A glutamine on one of the target's helices sits in the middle of this site, where two helices of the binder reach it from either side. The target is a phosphoesterase from Erysipelotrichaceae, possibly a single domain of it, and the binder is an 83-residue minibinder. All the structures and binding effects described here were computed, and none was measured.

Target sequence: MRELLIVAVSDNHGARRPVQWLQETYQNADYFLHLGDSEGPMRWLNGYACVRGNNDYDPAYPEHRVLKIGEHRVLLTHGHRELYRGGMEGLIYQAGKEQCDIVFYGHTHIYSCVHEKNIWLLNPGSIRRNRDGSNPSYMLVRLNGPDVSVSHMEVSCRTKRNFA

Starting binder sequence: MEKVTLEQLIEKAKTKEQKEVIAQALKRPKFATKFLQRNFINLKLQNPDGSIEDFLDFLATDDFREEFFELTANVAALDAAAQ

Backbone model:
């Protein structure tokens, strides 16, 4: 069974260069996911499966997506509605409705990796600016059959300067 | 998952713009195959009945060609710098 590589990014708030940079860098990744608040036209995200954030108004962005990736059902949502309703339990509820075992979300600008009630709840943080003062971030997820491995990736100061 | 190949695109391409995208893809076929596959998956998520011909029409748009040509040029520059 072959390993699948997922690159997840979110909340670039008008910064086009970081989303291009990830596809240049991870040329062999199987999936690229964007969890919302691009604030740019959907064409910036060609090659990404993407969802609408609360600051996006391009009507082409879907509100959520469910993907089958390997053995997993994966929910993509920006999370602003679910989090408002009940925090992590709001996301768990939506995952249950969609029979998903992995949720990718954004919105908070805080990197998070939680495994609760047999559901992975994964937030890559913001590749532009995280609210907790940590470096801009994204996430790598490797799927090996039922196994999920998550890597927290930070953007170096040198690479970050190239995004401006 | 439904796959698309460069061979299928070559076979079905008709317009100048479609052929230009394919010519660009052939400069870096390994990268382009992955990138085009991800875009085809997205097309099928939005339009499950979409055909290879519908995908070629999408690839031929000015917006896609501009993005793809920029991306492939950036990849080429990164590959050259790594040598």
């Amino acid at each position: 069974m072959r390993e699948l590589l997922i690159v997840a990014v979110s909340d670039n708030h008008g910064a086009r260069r970081p989303v291009q940079w990830l596809q240049e860098t991870y040329q062999n990744a199987d999936y690229f996911l964007h969890l919302g608040d691009s604030e740019g036209p959907m064409r910036w995200l060609n090659g990404y499966a993407c969802v609408r954030g609360n600051n996006d108004y391009d009507p082409a962005y879907p509100e959520h997506r469910v993907l089958k990736i390997g053995e997993h059902r994966v929910l993509l949502t920006h999370g602003h509605r679910e989090l408002y309703r009940g925090g992590m339990e709001g996301l768990i509820y939506q995952a249950g409705k969609e029979q998903c075992d992995i949720v990718f979300y954004g919105h908070t600008h805080i990197y998070s990796c939680v495994h609760e009630k047999n559901i992975w709840l994964l937030n890559p943080g913001s590749i532009r600016r995280n609210r907790d003062g940590s470096n801009p971030s994204y996430m790598l997820v490797r799927l090996n059959g039922p196994d999920v491995s998550v890597s927290h990736m930070e953007v170096s100061c040198r690479t970050k300067r190239n995004f401006a | 998952m439904e796959k698309v190949t460069l061979e299928q695109l070559i076979e079905k391409a008709k317009t100048k713009e479609q052929k230009e995208v394919i010519a660009q893809a052939l400069k870096r076929p390994k990268f382009a195959t992955k990138f085009l596959q991800r875009n085809f998956i997205n097309l099928k998520l939005q339009n499950p009945d979409g055909s290879i011909e519908d995908f070629l029409d999408f690839l031929a748009t000015d917006d896609f060609r501009e993005e793809f040509f920029e991306l492939t040029a950036n990849v080429a520059a990164l590959d050259a710098a790594a040598q």

That glutamine is target Q23. In the starting model, binder helix 5 ran along the target helix carrying R16, Q20, Q23 and E24, while binder helix 3 covered the neighboring loops and strands. Each mutant was compared with the working design, meaning the best one up to that point.

## Mutant 1: L71A

With L71A, predicted affinity was much lower. Binder L71, on helix 5, had rested against target Q23, and the alanine version could not be placed on the target with confidence. A lone methyl group probably left a gap where the leucine had covered the glutamine's side chain.

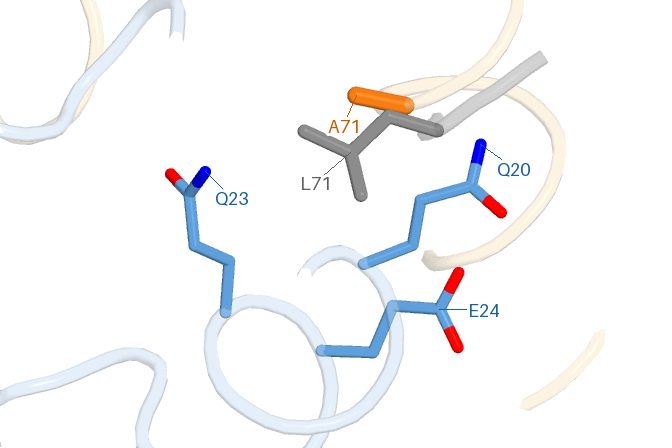
L71A beside target Q20, Q23 and E24, with the old side chain in gray, the new one in orange and target residues in blue. Here and below, any dashes link polar atoms that lie close in one sampled model; the text follows the consensus of the predictions, so the two can differ.

## Mutant 2: N42F

N42F was predicted to be very harmful. Binder N42, on helix 3, had hydrogen-bonded to the backbone of target Y48, and no reliable complex emerged with phenylalanine. The ring cannot make that bond and may also have been too bulky so close to the target's main chain.

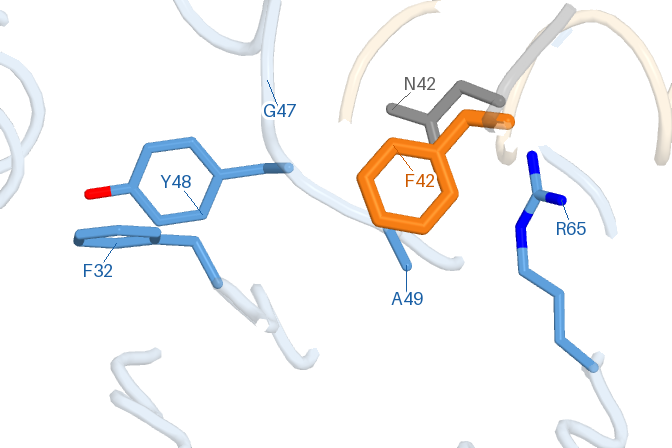
N42F with target F32, G47, Y48, A49 and R65.

## Mutant 3: F31Y

Predicted affinity was far lower for F31Y. Binder F31, on helix 3, had lain against target Q27, but the tyrosine version's placement was uncertain. The only addition was a hydroxyl, which may have lacked room or a hydrogen-bonding partner.

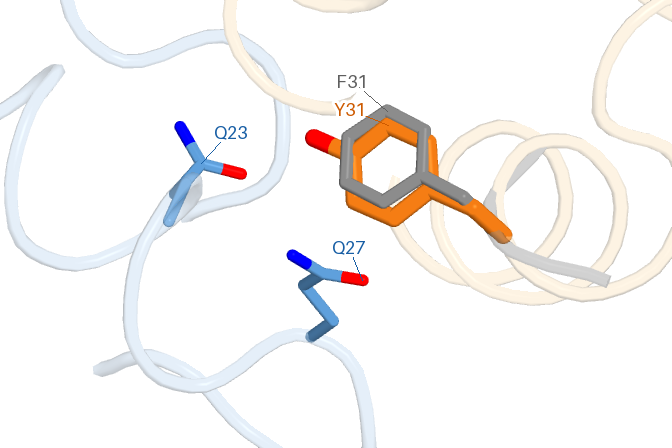
F31Y near target Q23 and Q27.

## Mutant 4: K3E

K3E was predicted to be harmless, though it brought no gain and was not kept. Neither lysine nor glutamate in this binder loop stayed in contact with the target, which likely explains why reversing the charge mattered so little.

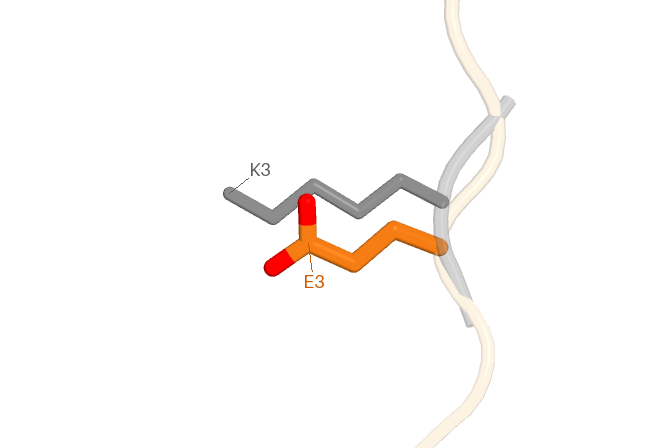
K3E, with no target residue near enough to be drawn.

## Mutant 5: V75H

V75H left predicted affinity much lower. Binder V75, on helix 5, had sat against target Q27, and histidine gave no trustworthy binding geometry. A larger, more polar ring was probably a poor substitute for a compact hydrophobic group here.

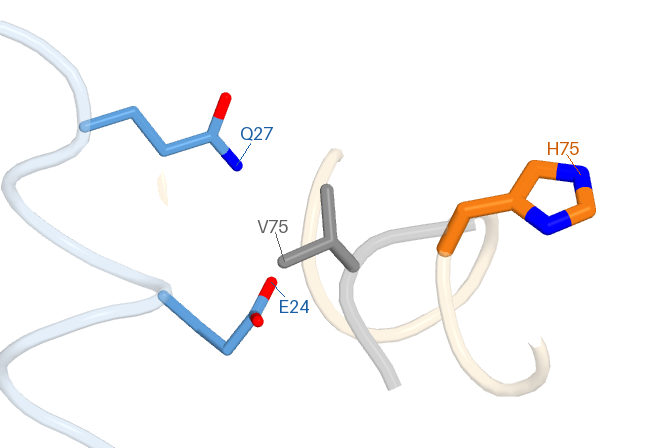
V75H next to target E24 and Q27.

## Mutant 6: E70Y

The edit E70Y was predicted to be harmful. Binder E70, on helix 5, had formed a salt bridge with target R16 and a hydrogen bond with Q20. Tyrosine merely leaned on Q20, and binder F64 also lost touch with target N46. The ring apparently did not compensate for the polar contacts and may have shifted the helix.

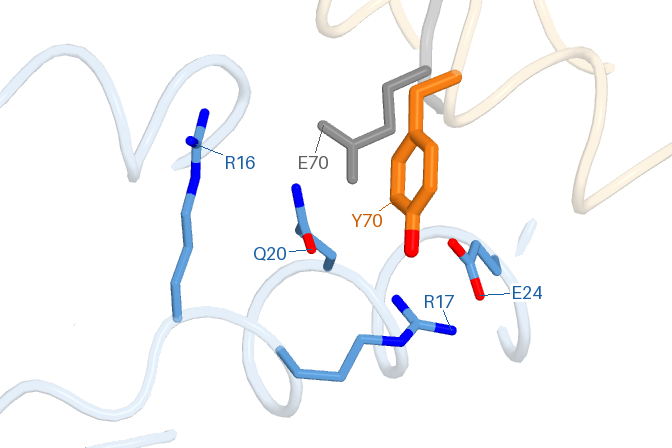
E70Y among target R16, R17, Q20 and E24.

## Mutant 7: D79L

For D79L, predicted affinity was lower. Binder D79, late in helix 5, had only grazed target Q27, and leucine made no lasting contact. So small a change in contacts does not explain the loss.

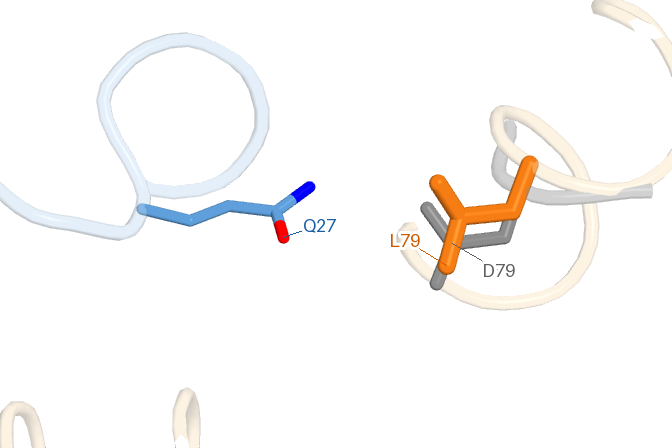
D79L and target Q27.

## Mutant 8: D63Q

D63Q left predicted affinity about the same and was not carried forward. Aspartate and glutamine at this helix 5 position both lay against target R43, suggesting that the contact did not require a negative charge.

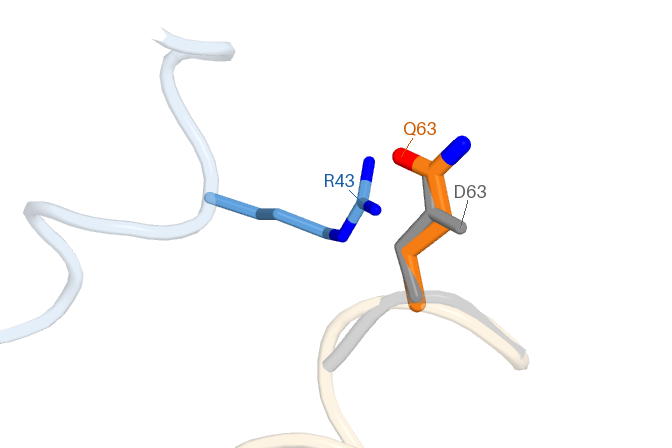
D63Q alongside target R43.

## Mutant 9: E67S

The prediction for E67S was that it was harmless, and the working design stayed as it was. Binder E67, on helix 5, gave up its salt bridge with target R16, and serine hydrogen-bonded to target N46 instead. Binder E70 lost its bridge to R16 as well. Either the new bond compensated or those bridges were worth little, so the cost of E70Y may have come more from bulk or the lost Q20 bond.

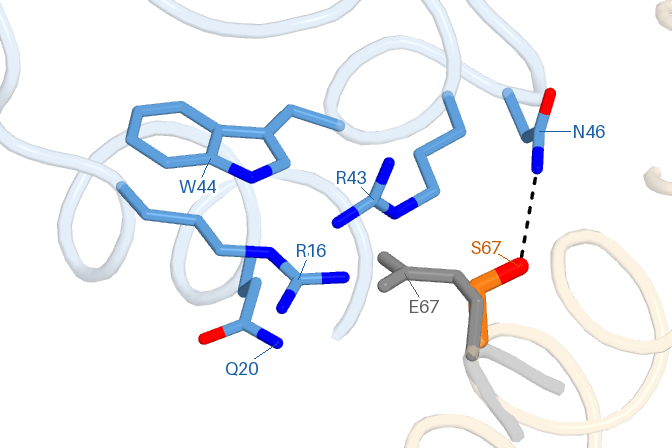
E67S with target R16, Q20, R43, W44 and N46.

## Mutant 10: F35Y

Predicted affinity was higher with F35Y, which became the working design. Binder F35, on helix 3, had contacted target Q23, N46 and G47, and tyrosine kept Q23 and N46 while leaving G47. No new hydrogen bond appeared, so the contacts do not account for the gain. A hydroxyl may simply suit these amide neighbors, although the same swap at binder position 31 had been costly.

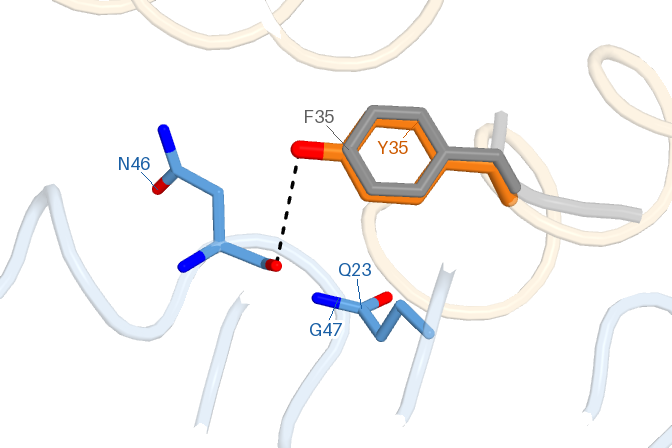
F35Y against target Q23, N46 and G47.

## Mutant 11: E70W

E70W, made on the F35Y design, was predicted to be strongly harmful. The glutamate had engaged target R16 and Q20, whereas the tryptophan version had no dependable docked position. Together with E70Y, this suggested that large aromatics fit poorly on this polar patch.

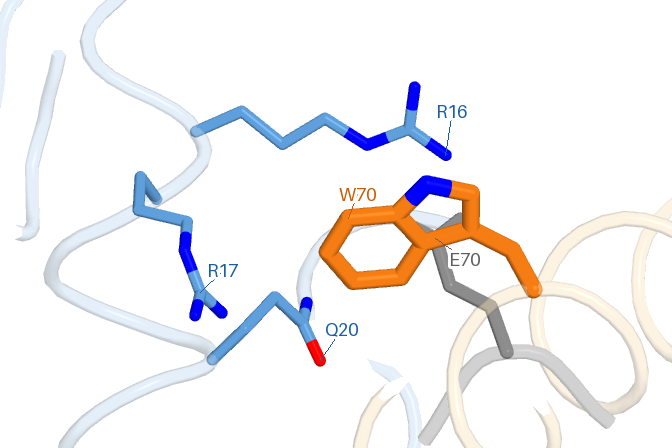
E70W facing target R16, R17 and Q20.

## Mutant 12: Q46D

Q46D was predicted to be helpful and joined F35Y in the working design. Binder Q46, on helix 3, had only brushed target M42, A60 and R65, while aspartate formed a salt bridge with R65. That charge pairing probably drove the gain, which came even though binder R38 lost its hydrogen bond to the backbone of target G47.

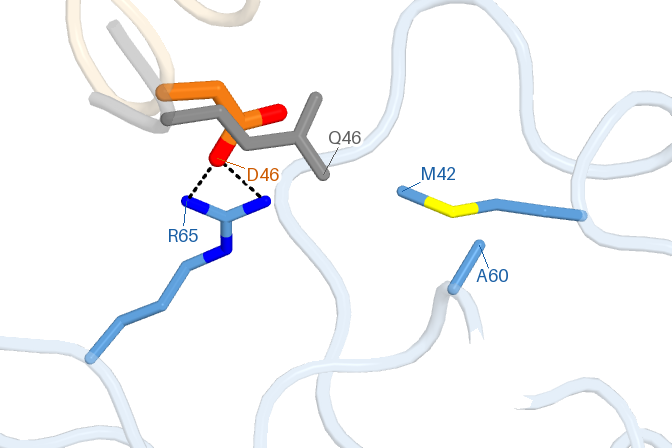
Q46D near target M42, A60 and R65.

## Mutant 13: D79N

Predicted affinity was far lower after D79N. The binder's aspartate had no persistent target contact in the working design, yet the asparagine version could not be docked convincingly. Again the contacts offer no explanation. Both replacements removed a negative charge, which may matter to the binder itself, but that is a guess.

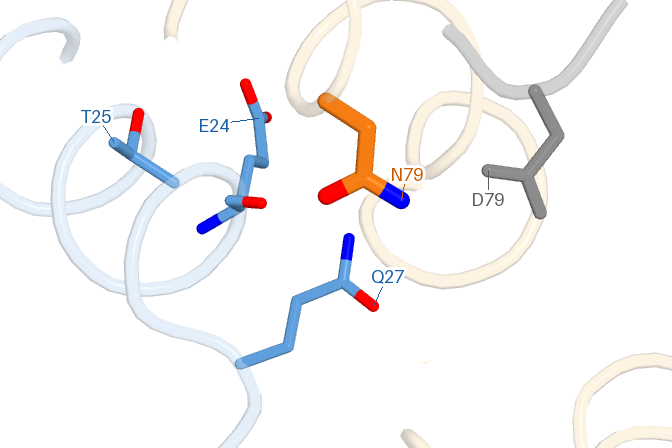
D79N, laid onto the earlier design's pose, with target E24, T25 and Q27.

## Mutant 14: R38Q

R38Q was predicted to be very harmful. Binder R38, on helix 3, had hydrogen-bonded to target Q23 and the backbone of A29 while lying across D30, Y31, F32 and G47. Glutamine bonded to the side chain and backbone of Q23 and still touched F32, but lost the rest.

The surroundings rearranged too. Binder F31 left target Q27, and binder K34 lost its salt bridge with target D30, moving against Q27 and changing its contact with N28. Binder M1 picked up a contact with target D30. Arginine's reach and flat guanidinium group probably held this region in register.

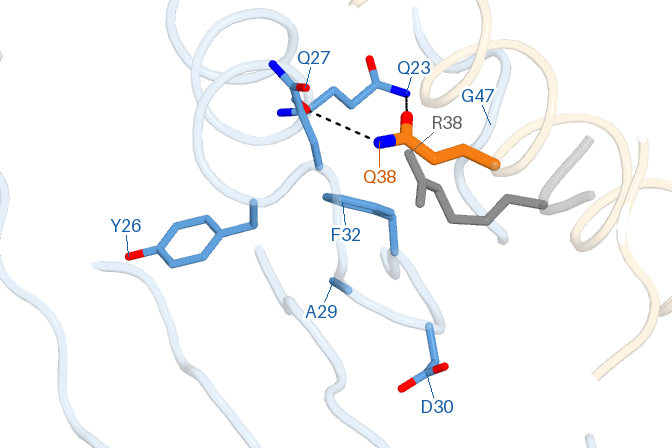
R38Q with target Q23, Y26, Q27, A29, D30, F32 and G47.

## Mutant 15: A73P

With A73P, predicted affinity was much lower. Binder A73 had no regular contact with the target, and the proline version's binding mode was unresolved. Proline lacks the backbone NH that a helix needs, so it likely distorted helix 5 between the contacting residues L71 and N74.

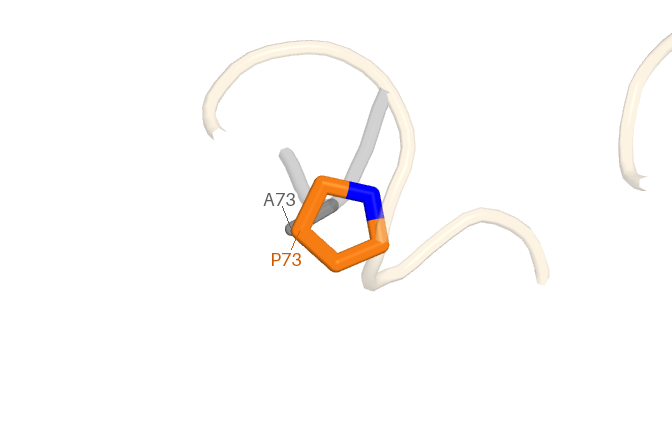
A73P, laid onto the earlier design's pose, with no target residue close enough to show.

## What the target wants

The best design was F35Y+Q46D, with a confidently modelled interface and a predicted affinity much higher than the start's.

Final binder sequence: MEKVTLEQLIEKAKTKEQKEVIAQALKRPKFATKYLQRNFINLKLDNPDGSIEDFLDFLATDDFREEFFELTANVAALDAAAQ

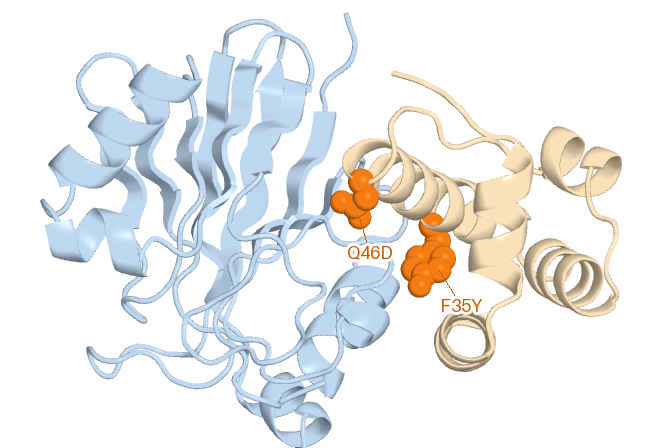
The final complex, with the target in pale blue, the binder in pale orange and the side chains that differ from the start as orange spheres.

On binder helix 3, the predictions favor arginine at 38 to span target Q23 and the stretch from A29 to F32, and asparagine at 42 to bond with the target Y48 backbone. They prefer phenylalanine at binder 31 against target Q27, tyrosine at 35 between target Q23 and N46, and aspartate at 46 opposite target R65.

On binder helix 5, they favor aliphatic side chains, L71 and V75, over target Q23, E24 and Q27, with glutamate at 70 facing target Q20 and R16. Binder positions 3, 63 and 67 each tolerated the one substitution tried.

The predictions argue against shortening binder R38 or L71, putting rings at 42, 70 or 75, adding a hydroxyl at 31, and placing proline within helix 5. They also favor keeping binder D79, for reasons the interface does not reveal.